# Mutating a nanobody against a PemK/MazF family toxin

The target is a type II toxin-antitoxin system PemK/MazF family toxin from Bacteroidota.

Target sequence: MALYQQGDIVAVLFPFTDISQSKKRPAIVISNDLVNQTGDYLLIQITSQVKTDHLSIAIDQSDFIGSPLPLRSFVRIHKIFLLNESLISNRVTSLKPVFLTSLTTQLQKLIS

Starting nanobody, numbered sequentially along the chain: EVQLVESGGGLVQAGGSLRLSCVASGIGSSINDMAWYRQPPGNERDWVATILPGSTKYADSVKGRFTVSRDNAKNTLYLQMNSLEPEDTATYYCWDINFMIWGQGTLVTVSS

Here is the predicted structure of the unmutated complex.
Amino acid sequence: MALYQQGDIVAVLFPFTDISQSKKRPAIVISNDLVNQTGDYLLIQITSQVKTDHLSIAIDQSDFIGSPLPLRSFVRIHKIFLLNESLISNRVTSLKPVFLTSLTTQLQKLIS
Amino acid sequence: EVQLVESGGGLVQAGGSLRLSCVASGIGSSINDMAWYRQPPGNERDWVATILPGSTKYADSVKGRFTVSRDNAKNTLYLQMNSLEPEDTATYYCWDINFMIWGQGTLVTVSS
């Protein structure tokens, strides 16, 4: 069984910042079980920084299943990356399937 | 490495008050960007409050009754809880935003 599933928000240590190696950043698992069973995950970056480049989707408090993130958060829809489970420290919370469908639709526009 | 230890929980009657503490240890300014969460028995963790430099935000359910403060010299985050209600019964956790870690939690039971 995969450690994480599509829609999970996970804490990742690498590779996002020039800040201390001990700091972590949130990311969304966007890959399904086909990928996740390998122990590798396709992830997308979350930030609390407001950007004006039209590549951010806001996450509302109603979009979470369980604990919301403590800061107003945005998905950076172009910041997709792959990590092995060994670089993911833990699951933090999860997002509703409706939000993931909307996110997937926006991702498709970036490569079509 | 940042570690978080909550304390100050216990049994209190409705209408009463408690002050919770969260002692942070480790490197950096870990108590500048912090949050409180709570997990009622049999439920998901709910966000309670976030404290940032110059900004404090509260969930609607606790606004006006709970106050977050910090003592940077002691690396300690506080949650002052007043006018407690039975629905405030939960295990309370502090959360470090930068290191994305939970404390062990401290149980608050509010009896009617």

All structures and effects on binding here are a model's predictions, not measurements.

## Ser29 to Ala and Phe99 to His

This change seems to help predicted binding, and the mutant becomes the working design. In the binder's CDR3, Phe99 lies against target Ser22 and Lys23. His99 keeps the Ser22 contact, hydrogen bonds to the backbone of target Gln21, and makes a main-chain hydrogen bond to Lys24. Position 29, in CDR1, has no lasting contact either way, so histidine is the likelier contributor, though neither mutation is tested alone.

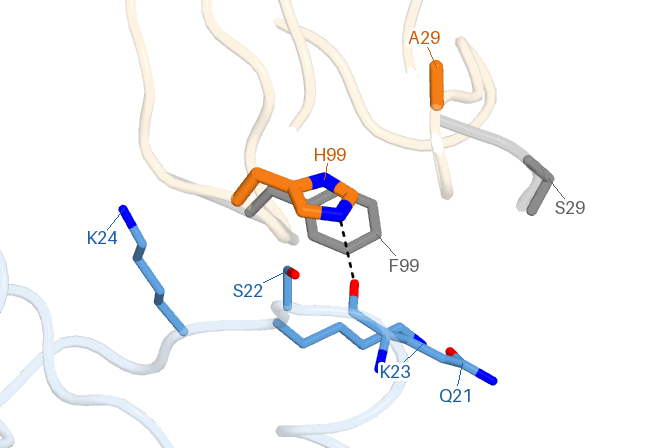
Phe99 to His and Ser29 to Ala with target Gln21 to Lys24, showing old side chains in gray, new ones in orange and target residues in blue. The close-ups each come from a single predicted structure, whose polar contacts are dashed; the description keeps to bonds found in a majority of the models.

## Leu52 to Met and Met100 to Ala

This mutant is dropped, with far worse predicted binding. The binder's Met100 reaches target Ala11, Lys24, Arg25, Pro26 and Val92, while Leu52 in CDR2 meets target Leu71. Alanine is probably too short to fill methionine's place, but the mutant cannot be placed reliably, so its contacts are unknown.

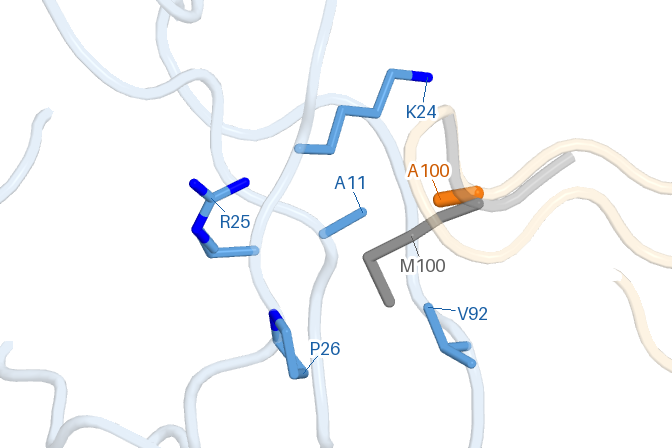
Met100 to Ala, overlaid on the earlier pose, with target Ala11, Lys24 to Pro26 and Val92.

## Thr50 to Met and Asn98 to Leu

With these mutations, modelled binding appears greatly diminished. Thr50 in CDR2 hydrogen bonds to the backbone of target Pro70, and methionine has no hydroxyl to do so. Asn98 in CDR3 rests against target Lys23 and pairs backbone to backbone with Lys24. Leucine is similar in size but nonpolar, and may suit this charged neighborhood poorly.

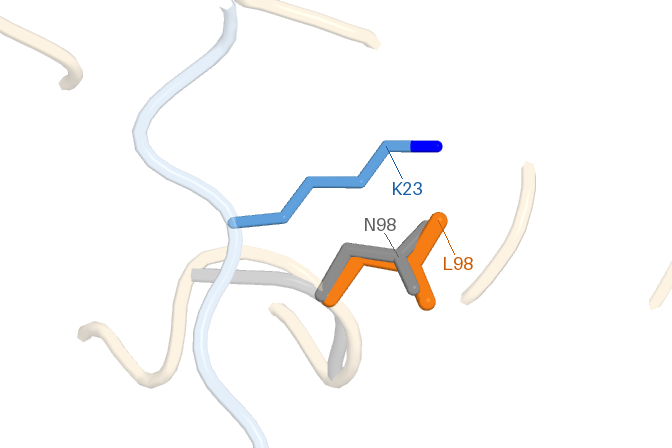
Asn98 to Leu, overlaid on the earlier pose, with target Lys23.

## Asn98 to Trp and Met100 to Leu

The change seems to hurt predicted binding badly, leaving no dependable pose. Tryptophan adds a large ring beside target Lys23. Leucine keeps position 100 hydrophobic, but is branched and shorter than methionine, so it may not fit between target Pro26 and Val92. Either could be responsible.

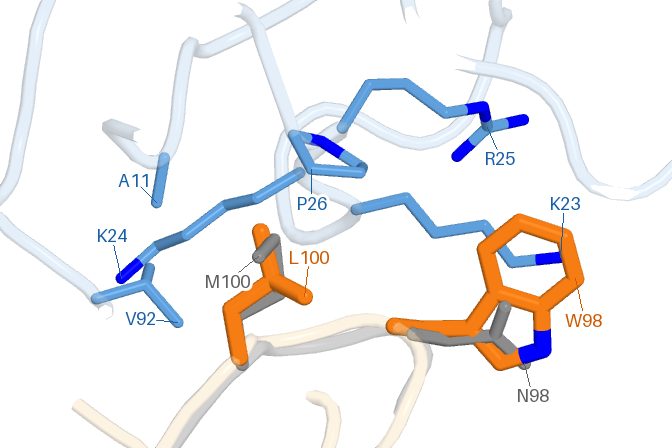
Met100 to Leu and Asn98 to Trp with target Ala11, Lys23 to Pro26 and Val92.

## Thr50 to Gln and Asn98 to Tyr

This mutant is set aside, as it is expected to bind far worse. Both new side chains can hydrogen bond, but both are larger than those they replace. Glutamine may overshoot the backbone of target Pro70, and tyrosine may disturb the pairing with target Lys24.

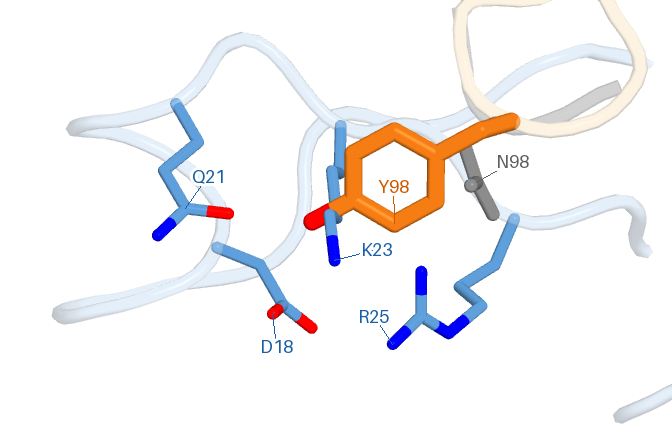
Asn98 to Tyr, overlaid on the earlier pose, with target Asp18, Gln21, Lys23 and Arg25.

## Ala35 to Leu and Asn98 to Gln

In the presence of this pair, predicted binding falls sharply. The binder's Ala35, in CDR1, only grazes target Pro70, and leucine could crowd that spot. Glutamine keeps the amide of Asn98 but carries it one carbon farther out. With the mutant's placement uncertain, the two effects cannot be separated.

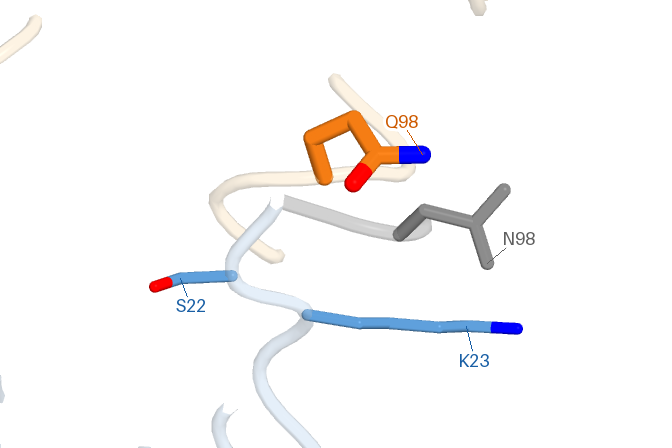
Asn98 to Gln with target Ser22 and Lys23.

## His99 to Asn and Met100 to Gln

These mutations seem to do heavy damage to modelled binding. Asparagine removes the ring that lies beside target Ser22. Glutamine is about as long as methionine, but brings a polar amide toward target Ala11, Pro26 and Val92, where shedding its water would probably be costly.

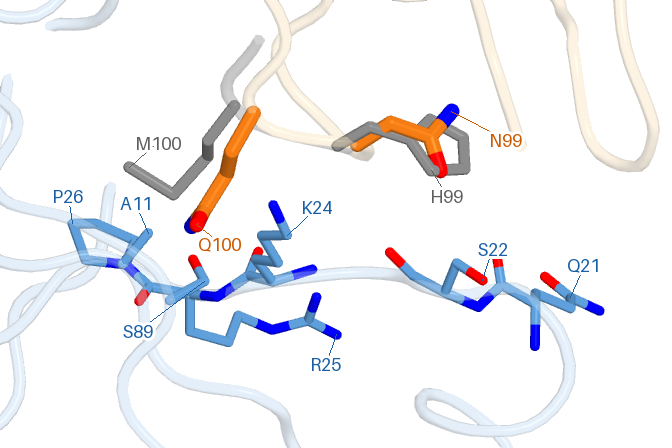
Met100 to Gln and His99 to Asn, overlaid on the earlier pose, with target Ala11, Gln21, Ser22, Lys24 to Pro26 and Ser89.

## Leu52 to Val and Asn98 to Ile

This mutant is discarded, its computed binding far weaker. Valine may be too short to reach target Leu71. Isoleucine puts a nonpolar group next to target Lys23, and its branch near the main chain could strain the pairing with Lys24.

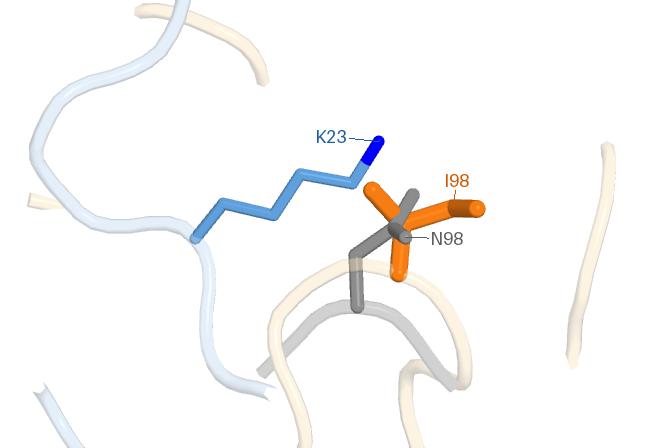
Asn98 to Ile with target Lys23.

## Thr50 to Met and Asn98 to Glu

With Met50 and Glu98, predicted binding appears much diminished, and no credible pose emerges. A negative charge might be expected to suit target Lys23. However, glutamate is longer than asparagine, and Met50 again removes the hydroxyl near target Pro70, so the value of the charge itself remains open.

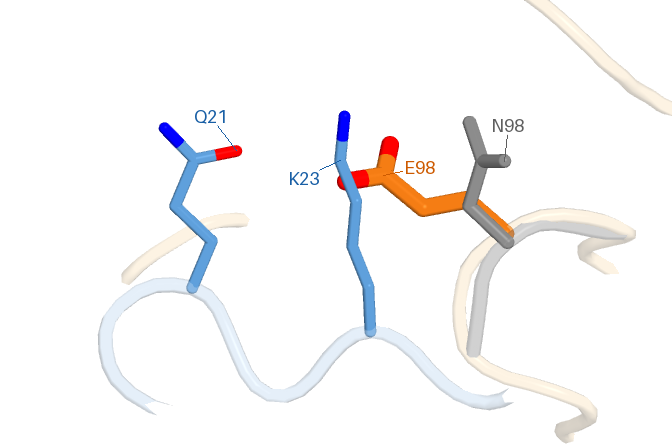
Asn98 to Glu, overlaid on the earlier pose, with target Gln21 and Lys23.

## Thr50 to Met and Asn98 to Gln

The change seems very harmful to predicted binding. Met50 now fares poorly alongside a nonpolar, an acidic and a neutral polar residue at 98, which casts suspicion on losing the hydrogen bond to target Pro70. Yet Gln98 also fares poorly with Thr50 intact, so both may contribute.

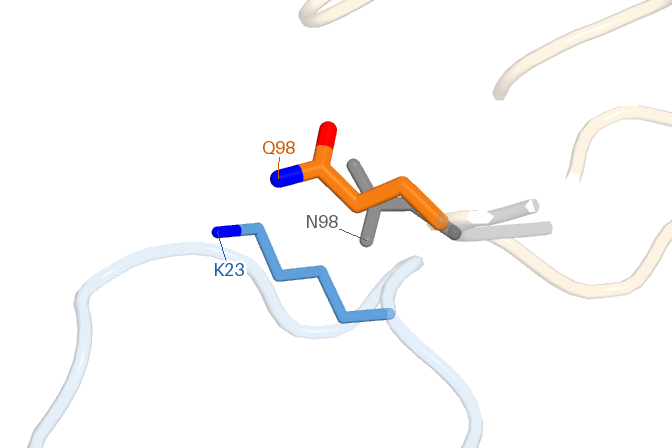
Asn98 to Gln with target Lys23.

## Thr50 to Ser and His99 to Tyr

This mutant is dropped, with a large predicted loss of binding. Serine keeps the hydroxyl near target Pro70, and tyrosine keeps a ring near target Ser22. Threonine's methyl may help orient its hydroxyl, or tyrosine may be too long, but the known contacts do not explain so large a loss.

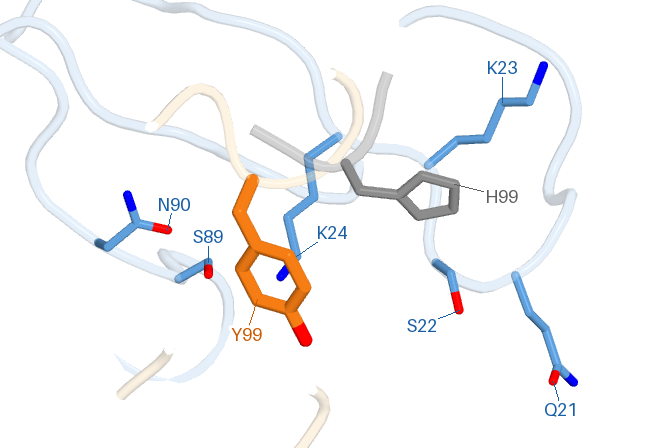
His99 to Tyr with target Gln21 to Lys24, Ser89 and Asn90.

## Leu52 to Phe and Asn98 to Lys

In the presence of these mutations, modelled binding appears severely reduced. Lys98 would bring a positive charge up to target Lys23, inviting repulsion. Phe52 stays hydrophobic, but its rigid ring may not fit against target Leu71 as leucine does.

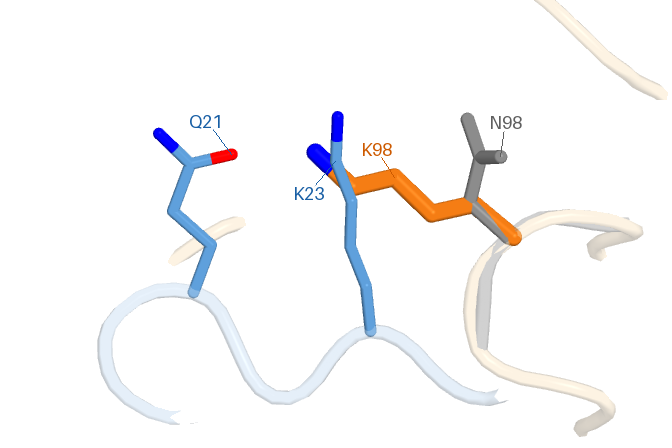
Asn98 to Lys, overlaid on the earlier pose, with target Gln21 and Lys23.

## Ala35 to Val and His99 to Thr

This pair seems to weaken predicted binding greatly. Even valine's modest extra bulk may be too much beside target Pro70. Threonine is polar, but may be too short to replace histidine's contacts with target Gln21 and Ser22. The mutant has no trustworthy pose to decide between these readings.

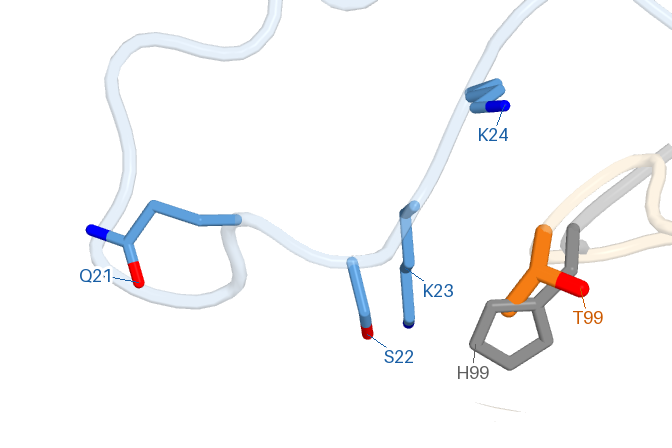
His99 to Thr with target Gln21 to Lys24.

## Thr50 to Pro and Asn98 to Phe

This mutant is also left behind, expected to bind far worse. Proline cannot donate a hydrogen bond to target Pro70 and may distort the binder's own strand. Phenylalanine, like tryptophan and tyrosine before it, puts a bulky ring where the compact Asn98 meets target Lys23.

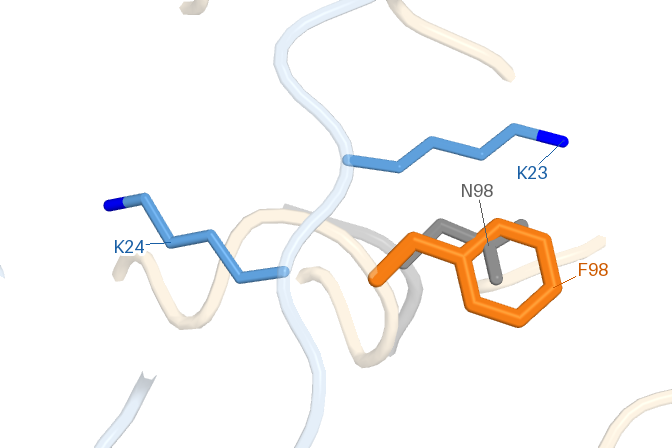
Asn98 to Phe, overlaid on the earlier pose, with target Lys23 and Lys24.

## Asp33 to Arg and Asn98 to Asp

With these mutations, predicted binding appears enhanced, and both enter the working design. Asp98 keeps asparagine's contact with target Lys23 and its backbone pairing with Lys24. It has nearly the same shape, and plausibly adds attraction to the lysine without glutamate's extra length. In CDR1, Asp33 has no persistent contact, whereas Arg33 brushes target Leu71. Either mutation may supply the gain.

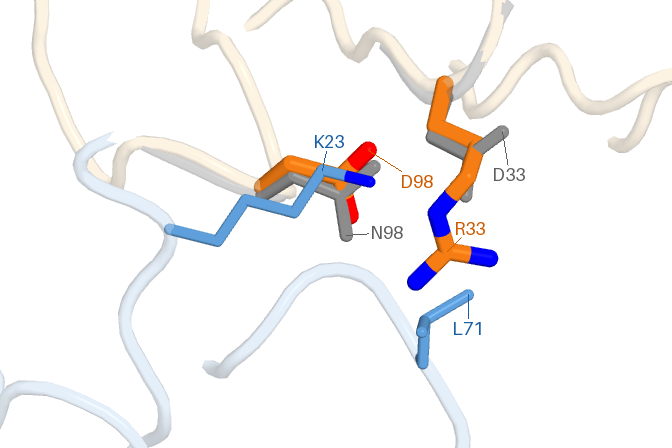
Asn98 to Asp and Asp33 to Arg with target Lys23 and Leu71.

## Leu52 to Phe and Asp98 to Asn

The change seems to hurt modelled binding severely, and the pose becomes uncertain. Returning to Asn98 removes the negative charge beside target Lys23. Asparagine supports a pose in earlier designs, however, so Phe52 against target Leu71 is the stronger suspect, although Arg33 now makes the background different.

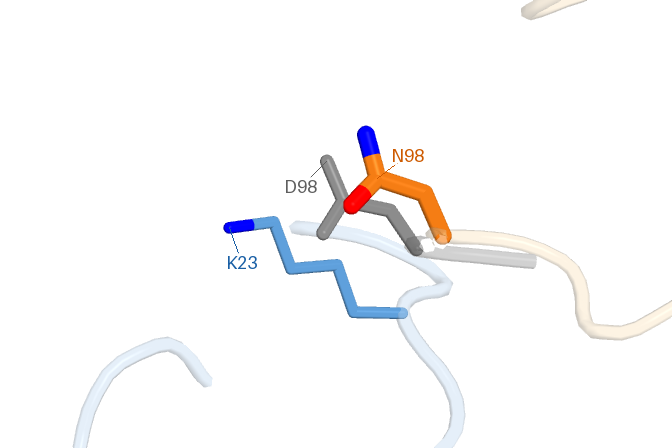
Asp98 to Asn with target Lys23.

## Ile31 to Val and His99 to Phe

This mutant is a keeper, predicted to bind better, and becomes the working design. Phe99 retains the main-chain hydrogen bond to target Lys24 but loses histidine's contacts with Gln21 and Ser22. Position 31, in CDR1, stays clear of the target. The contacts do not explain the gain, which cautions against crediting histidine for the earlier one.

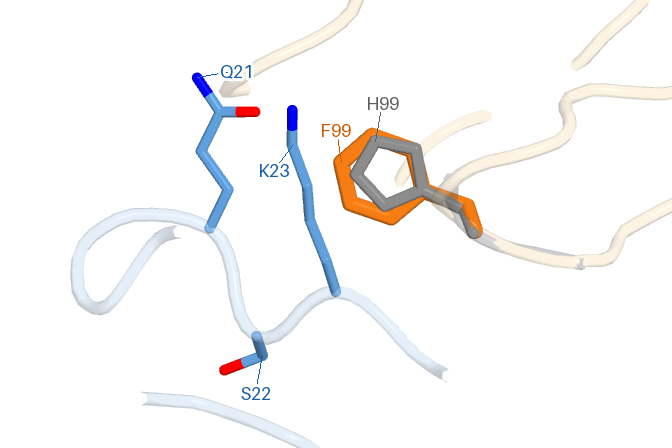
His99 to Phe with target Gln21 to Lys23.

## Thr50 to Arg and Phe99 to Val

In the presence of this pair, predicted binding appears diminished, so the working design stands. Arg50 lies against target Leu71 but gives up the hydrogen bond to Pro70, and the binder's Trp95 also loses contact with that proline. Val99 keeps the main-chain bond to target Lys24 and touches Ser22. The losses around Pro70 point toward Arg50, without isolating it.

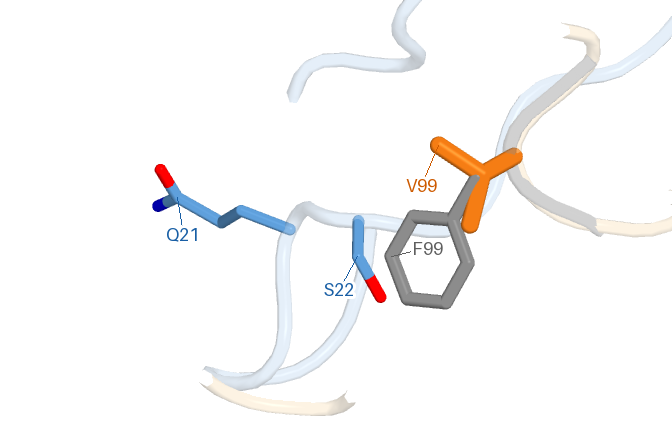
Phe99 to Val with target Gln21 and Ser22.

## The resulting design

The best design combines Ser29 to Ala, Ile31 to Val, Asp33 to Arg and Asn98 to Asp, with position 99 back at phenylalanine. It is predicted to bind far better than the starting nanobody, with moderate confidence in the interface.

Final sequence: EVQLVESGGGLVQAGGSLRLSCVASGIGASVNRMAWYRQPPGNERDWVATILPGSTKYADSVKGRFTVSRDNAKNTLYLQMNSLEPEDTATYYCWDIDFMIWGQGTLVTVSS

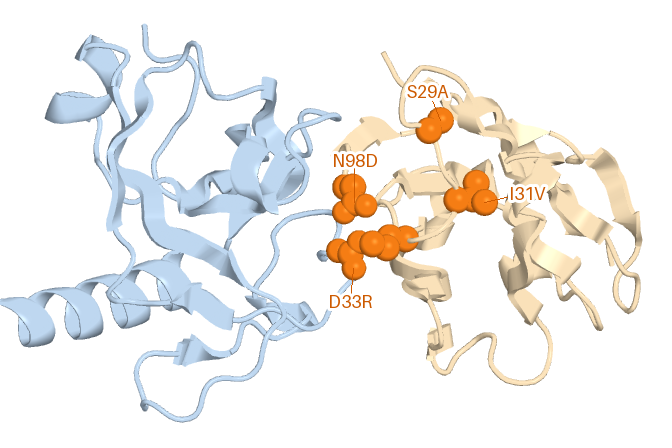
The whole final complex, with the target in pale blue, the binder in pale orange and side chains that differ from the start as orange spheres.

## What this target wants from a binder

The predictions favor a binder that covers two patches. At the target's loop from Gly66 to Leu71, the binder's Tyr37, Trp47, Trp95 and Ile97 gather around Pro70, with Tyr37 also hydrogen bonding to the backbone of Pro68 and Glu44 meeting Gly66. These residues are never varied. Nearby, the favored choices are threonine at 50 for the hydrogen bond to Pro70, leucine at 52 against Leu71, and a small alanine at 35.

At the second patch, CDR3 hydrogen bonds to target Lys24. Position 98 appears to need a short polar side chain, preferably aspartate, which forms a salt bridge with target Lys23 in the final model. Position 99 accepts phenylalanine or histidine. Position 100 favors methionine, long and flexible enough to span target Ala11, Pro26 and Val92.

The predictions argue against long, nonpolar or positive residues at 98, extra bulk at 35, and replacing Thr50, Leu52 or Met100. Because every mutant carries two mutations, each of these preferences is an inference from pairs.